# Design review: a nanobody against a Demequina thioredoxin family protein

The starting design was a 124-residue nanobody that found no reliable position on its target, a thioredoxin family protein from Demequina. Every structure and binding outcome described here was computed rather than measured.

Target sequence: MAPRVSLLVRAGCHLCADARALVEQECATADVDWREVDVDAHERLAERFGDEVPVVIVDQQVVGFWRIDPARLRAALQAGPGSVHA

Starting design: QVQLQESGGGLVQAGGSLKLSCTASGLVSRIQDMGWFRQIARKKREFVASISRSGSETNYLDSVKGRFIISRDDAKNTLYLQMNSLKPEDTAVYYCAAEAAVTSGGRPYMEAYWGQGTQVTVSS

This is the structural model for those sequences.
Amino acid sequence: MAPRVSLLVRAGCHLCADARALVEQECATADVDWREVDVDAHERLAERFGDEVPVVIVDQQVVGFWRIDPARLRAALQAGPGSVHA
Amino acid sequence: QVQLQESGGGLVQAGGSLKLSCTASGLVSRIQDMGWFRQIARKKREFVASISRSGSETNYLDSVKGRFIISRDDAKNTLYLQMNSLKPEDTAVYYCAAEAAVTSGGRPYMEAYWGQGTQVTVSS
């Protein structure tokens, strides 16, 4: 089963360490699994998101880019899986 | 949709200054954070600076901190980057970016929008 949270990153990404720390902390607090995904291992992700890393995705919904808003991330984690999405 | 248009790029001597502008149009009420990125030739686009919707939170690439100042004027839907003490290594195409809320097919999500870029060239 895939984690609810994916952090998309790329080698040499200046902001990715800060985003990783935030996701790790917020996911640990919420007891939610997460994974780190290298966009360059996936052609479609590199094309779509490679210039926008770090990207945080929760339940298949992009929550934010670059400097992730902690309040927005917390709200997405608290909404739980299965929220209606388009 | 959101459209972004940069201006203010050009040629400047090392130690000089430039001020970039980025005017947003379209569904500007959906814009949250805005920022500047740059692409040095044959390298991937890199983050330079960002500013929150309210203007109260800013972030900078370490190598530009203290030299560059990001600001926004919401009445004019315009983002600025004041670049001071420019160095040849700041030579790049500078892109304006905006994070905006989008609904597509009933799905709410955040999406990034980009301008076409403006060239900044710093000569010694």

Residues are numbered sequentially along each chain, not by an antibody convention.

## Proline 108 to valine

Replacing proline 108 with valine in the binder's CDR3 was predicted to tighten binding. The nanobody now took up a defined position, although Val108 made no consistent contact with the target. The benefit may have been indirect, since removing proline frees the backbone to adopt other shapes. This mutant became the running best.

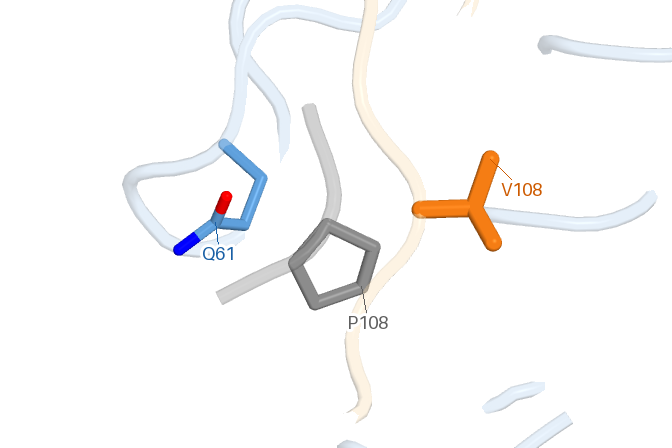
Proline 108 to valine, with the old side chain in gray, the new one in orange and target Gln61 in blue. Only one of the repeated predictions is pictured each time, with dashes for its possible hydrogen bonds; the text counts only contacts that most of the models share.

## Arginine 107 to phenylalanine

Relative to the running best, arginine 107 to phenylalanine weakened the modelled association. In CDR3, Arg107 had rested against target Gln61, whereas the mutant could not be placed reliably at all. A flexible, polar side chain may suit that glutamine better than a rigid hydrophobic ring. Arginine stayed.

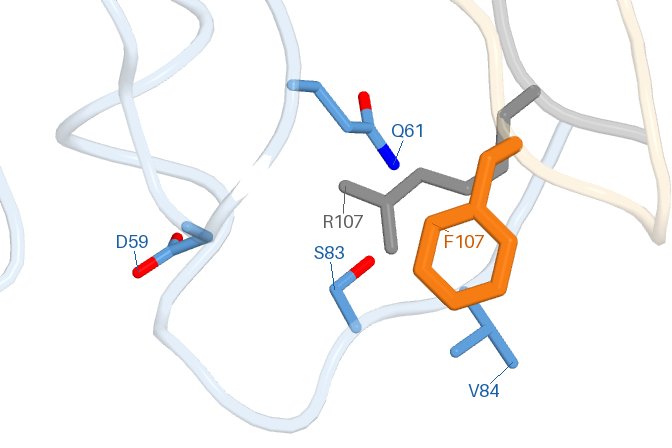
Arginine 107 to phenylalanine, with target Asp59, Gln61, Ser83 and Val84.

## Tyrosine 109 to phenylalanine

Modelled with the target, the tyrosine 109 to phenylalanine mutant seemed no different as a binder. Either ring at this CDR3 position only grazed target Gln61 and Val62, suggesting that the hydroxyl contributed little. Tyrosine was retained.

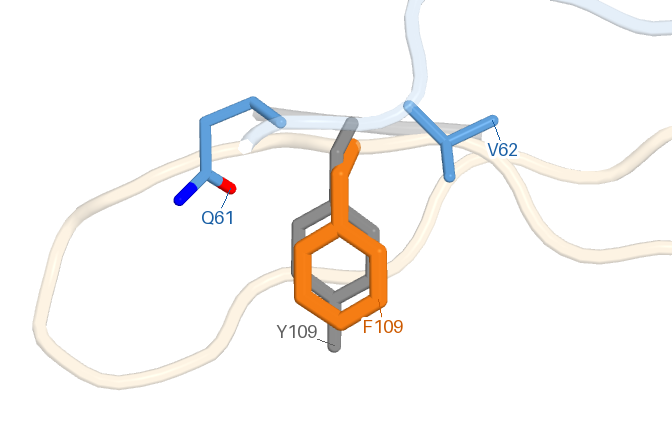
Tyrosine 109 to phenylalanine, with target Gln61 and Val62.

## Serine 50 to tryptophan

Serine 50 to tryptophan, in CDR2, brought a predicted gain in affinity. Serine had scarcely reached target Arg67, but tryptophan lay against it. The broad indole ring probably offered the arginine a surface that a small side chain could not. The replacement was carried forward alongside Val108.

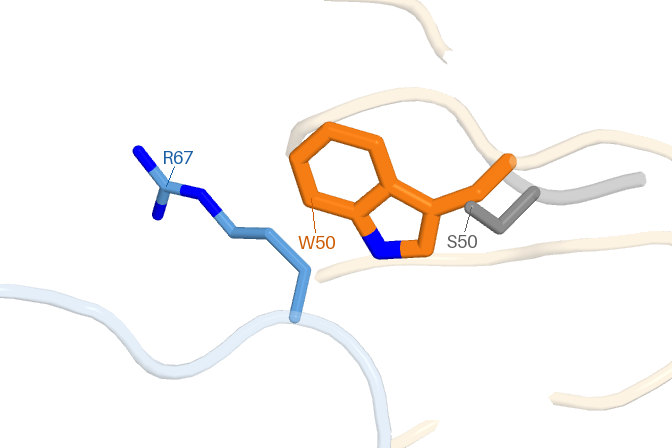
Serine 50 to tryptophan, with target Arg67.

## Glycine 106 to valine

The glycine 106 to valine mutant was expected to associate about as readily as the running best. This CDR3 position exchanged a faint contact with target Val84 for an equally faint one with His85, near the target's C-terminus. The added side chain apparently found little to hold, and glycine stayed.

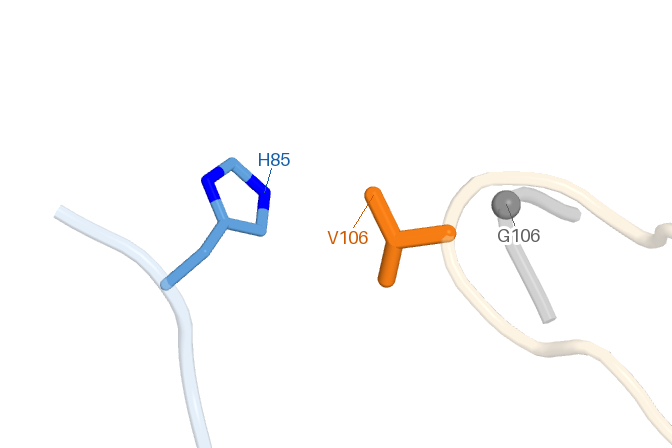
Glycine 106 to valine, with target His85.

## Tyrosine 109 to threonine

Computed binding strength for tyrosine 109 to threonine was roughly level with the running best. Threonine made a hydrogen bond to the backbone of target Val62, replacing the ring's light contacts with Gln61 and Val62. That bond may only have repaid the cost of displacing water. The replacement was not adopted.

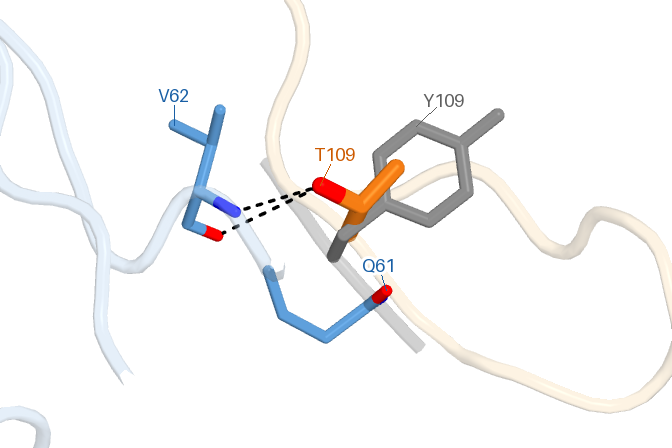
Tyrosine 109 to threonine, with target Gln61 and Val62.

## Alanine 112 to proline

With alanine 112 changed to proline, the binder was predicted to hold the target more loosely. Both residues at this CDR3 position nestled against target Glu52, Phe65 and Trp66, so the contacts did not explain the loss. Proline's restricted backbone and missing amide hydrogen may have strained the loop. Alanine was kept.

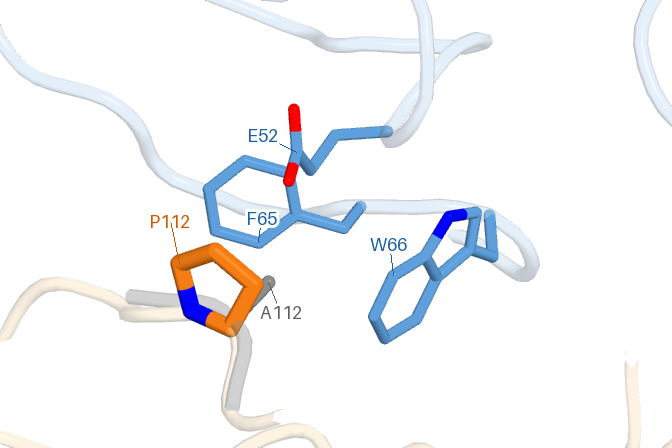
Alanine 112 to proline, with target Glu52, Phe65 and Trp66.

## Asparagine 59 to tyrosine

Relative to the running best, asparagine 59 to tyrosine greatly strengthened the predicted association. The CDR2 asparagine had only brushed target His14, Leu15 and Asp18. Tyrosine settled against target Leu15 and Arg67, plausibly because an aromatic ring suits both a hydrophobic leucine and arginine's flat charged group.

Elsewhere, binder Glu99 gained contact with target Phe65, while binder Phe47 left target His14 and binder Glu57 lost its salt bridge to target Arg67. Tyr59 joined Val108 and Trp50 in the running best.

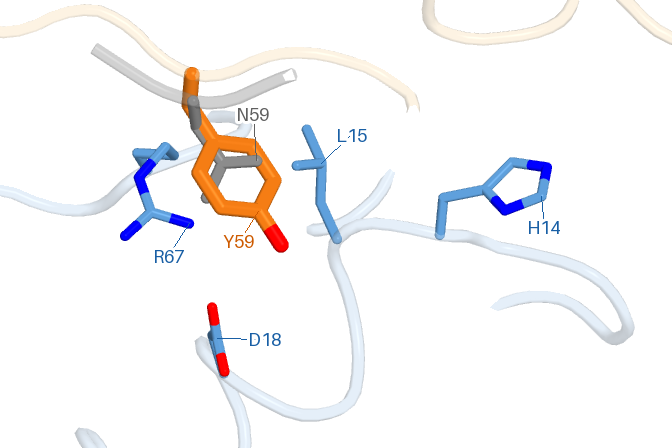
Asparagine 59 to tyrosine, with target His14, Leu15, Asp18 and Arg67.

## Tryptophan 50 to glutamine

In the modelled complex, the tryptophan 50 to glutamine mutant was a far weaker binder. Tryptophan had by now spanned target Trp66 and Arg67. Glutamine stayed against Arg67 and hydrogen-bonded to its backbone, but gave up Trp66.

Binder Arg45, Tyr59 and Met110 also lost contact with target Asp51, Leu15 and Gly64, respectively, although binder Glu46 reached target His14. The indole therefore seemed to support the wider interface in a way that the hydrogen bond could not. Tryptophan stayed.

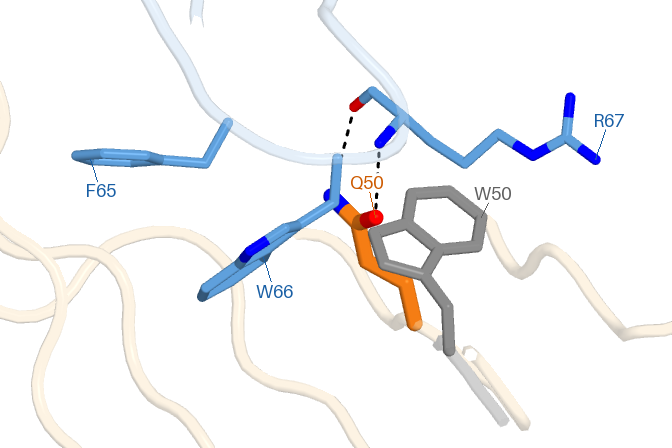
Tryptophan 50 to glutamine, with target Phe65, Trp66 and Arg67.

## Alanine 97 to phenylalanine

Alanine 97 to phenylalanine, at the base of CDR3, caused a large loss in computed affinity. Both side chains sat against target Trp66, and the mutant even gained a salt bridge from binder Arg45 to target Asp51. These contacts did not account for the result, though the ring may have crowded a space suited to a methyl group. Alanine was retained.

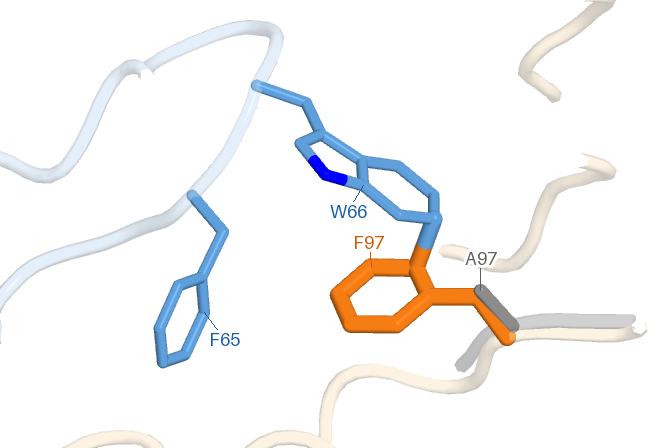
Alanine 97 to phenylalanine, with target Phe65 and Trp66.

## Glutamate 111 to lysine

The glutamate 111 to lysine mutant was predicted to associate about as readily as the running best. Both residues merely skimmed target Phe65, suggesting that charge mattered little at this CDR3 position. The running best was unchanged.

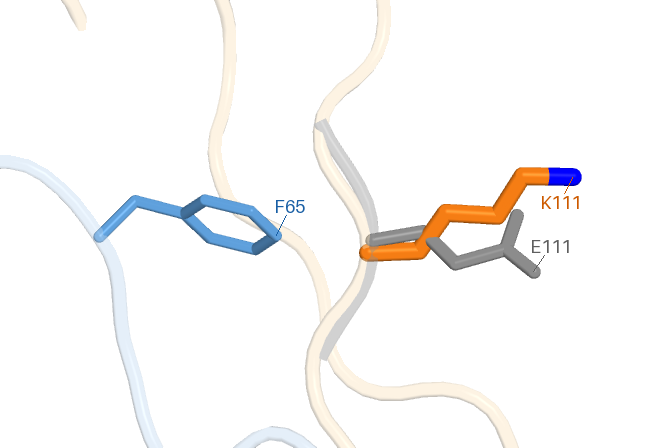
Glutamate 111 to lysine, with target Phe65.

## Alanine 98 to isoleucine

Modelled binding strength for alanine 98 to isoleucine was lower than for the running best. Contact between this CDR3 position and target Trp66 remained marginal, leaving the loss unexplained. The bulkier, branched side chain might have disturbed the binder's own loop. Alanine stayed.

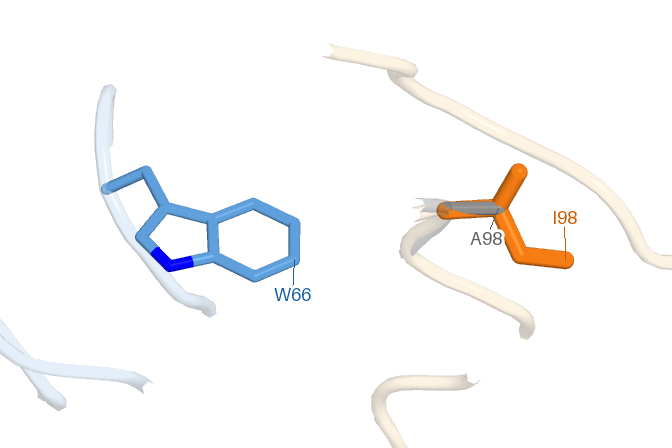
Alanine 98 to isoleucine, with target Trp66.

## Tyrosine 109 to tryptophan

With tyrosine 109 changed to tryptophan, the nanobody was expected to bind much like the running best. The larger ring still made only glancing contact with target Gln61 and Val62. As with phenylalanine and threonine, the result pointed to a tolerant position at the interface's edge. Tyrosine was kept.

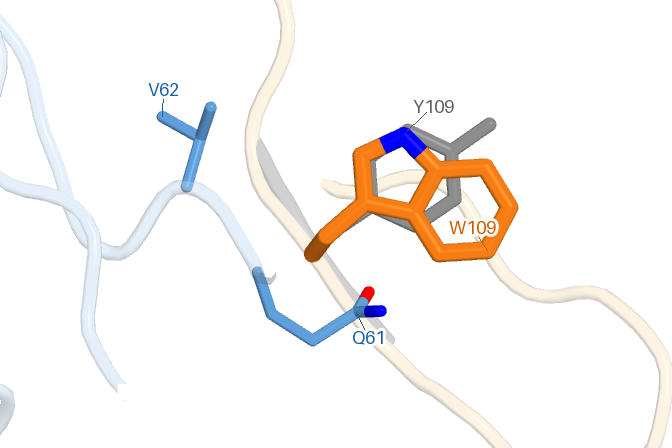
Tyrosine 109 to tryptophan, with target Gln61 and Val62.

## Glutamate 99 to aspartate

Relative to the running best, glutamate 99 to aspartate sharply weakened the computed association. From CDR3, Glu99 had formed a salt bridge with target Arg72, hydrogen-bonded to the backbone of target Phe65 and lain against both Phe65 and Trp66. Aspartate kept only faint contact with those two aromatic residues.

The charge was the same, so the likely cause was reach, aspartate being one methylene shorter. A new salt bridge between binder Arg45 and target Asp51 did not compensate, and glutamate stayed.

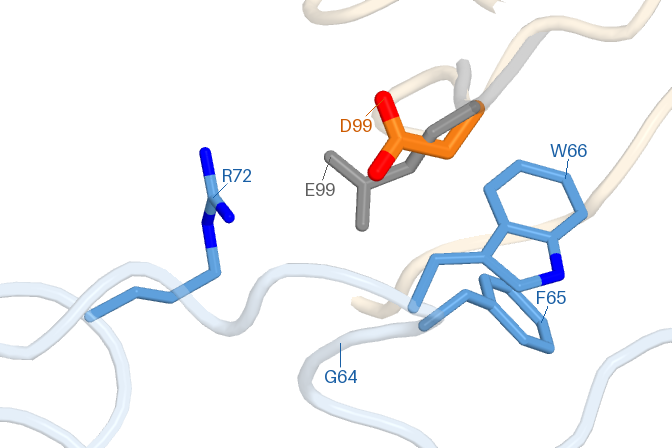
Glutamate 99 to aspartate, with target Gly64, Phe65, Trp66 and Arg72.

## Tyrosine 59 to arginine

The tyrosine 59 to arginine mutant was modelled as a much weaker binder. Arginine kept the contact with target Leu15 and formed a salt bridge with target Asp18, but put a positive charge near target Arg67, where the ring had rested. Binder Glu57 regained its salt bridge to that arginine. Losing the aromatic contact probably outweighed both ion pairs, and tyrosine was retained.

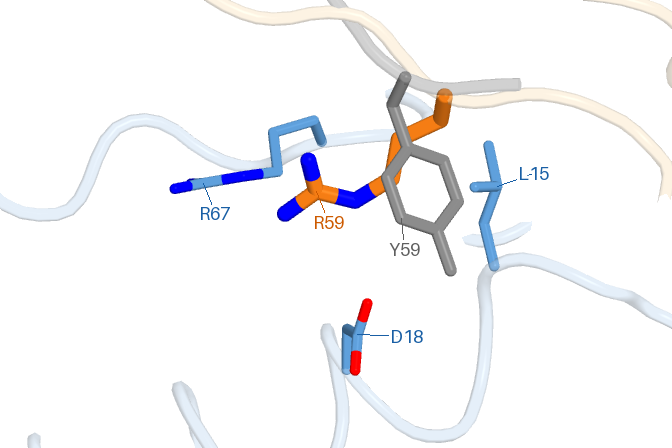
Tyrosine 59 to arginine, with target Leu15, Asp18 and Arg67.

## Tyrosine 59 to lysine

Tyrosine 59 to lysine brought a large predicted loss in affinity. Lysine also lay against target Leu15 and paired with target Asp18, and the bridge from binder Glu57 to target Arg67 returned. This time there was no close approach of like charges at position 59, so the missing ring against Arg67 was a better explanation than repulsion for both basic mutants. Tyrosine stayed.

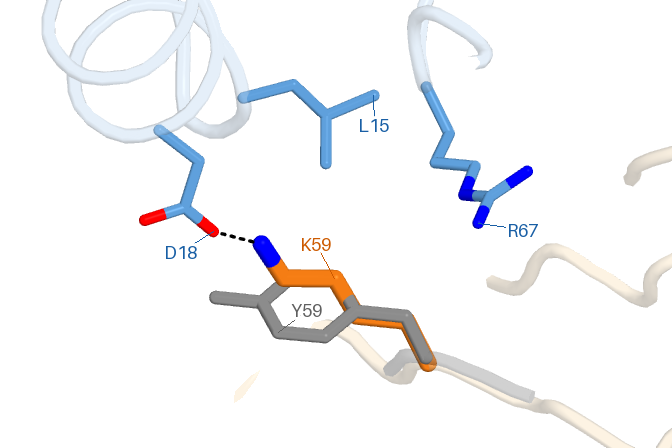
Tyrosine 59 to lysine, with target Leu15, Asp18 and Arg67.

## The final design

The best design combined proline 108 to valine, serine 50 to tryptophan and asparagine 59 to tyrosine. It was predicted to bind far better than the starting design, with a confidently modelled interface.

Final sequence: QVQLQESGGGLVQAGGSLKLSCTASGLVSRIQDMGWFRQIARKKREFVAWISRSGSETYYLDSVKGRFIISRDDAKNTLYLQMNSLKPEDTAVYYCAAEAAVTSGGRVYMEAYWGQGTQVTVSS

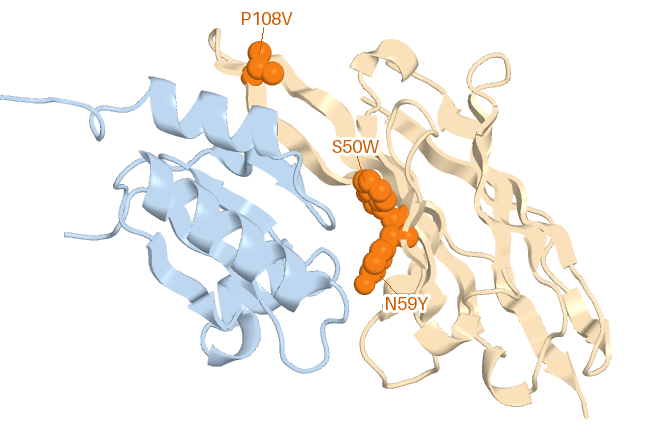
The whole final complex, with the target in pale blue, the binder in pale orange and the replaced side chains Trp50, Tyr59 and Val108 as orange spheres.

## What this target wants from a binder

The predictions favored a binder that surrounded the target's Phe65, Trp66 and Arg67. In CDR2, this meant aromatic side chains: tryptophan at 50 against target Trp66 and Arg67, and tyrosine at 59 against target Leu15 and Arg67.

In CDR3, they favored glutamate at 99, long enough to reach target Arg72 and the Phe65 backbone, and small alanines at 97, 98 and 112. Arginine was preferred to phenylalanine at 107, and valine to proline at 108. Binder positions 106, 109 and 111 were indifferent to the replacements tried.

Other modelled contacts went untested. Binder Met110 made a backbone hydrogen bond with target Val62 and lay along target Val63, Gly64, Phe65 and Arg72. In the framework, Phe37 and Trp114 met target Trp66, and Trp114 hydrogen-bonded to target Glu52. Binder Arg45, Phe47 and Leu61 met target Asp51, Leu15 and His14, respectively, while binder Lys44 sat against the like-charged target Arg10.

The predictions argued against adding bulk at binder positions 97 or 98, placing proline at 112 or shortening the acid at 99. They also favored keeping the rings at 50 and 59 over the polar or charged side chains tried, even when those offered a new hydrogen bond or salt bridge.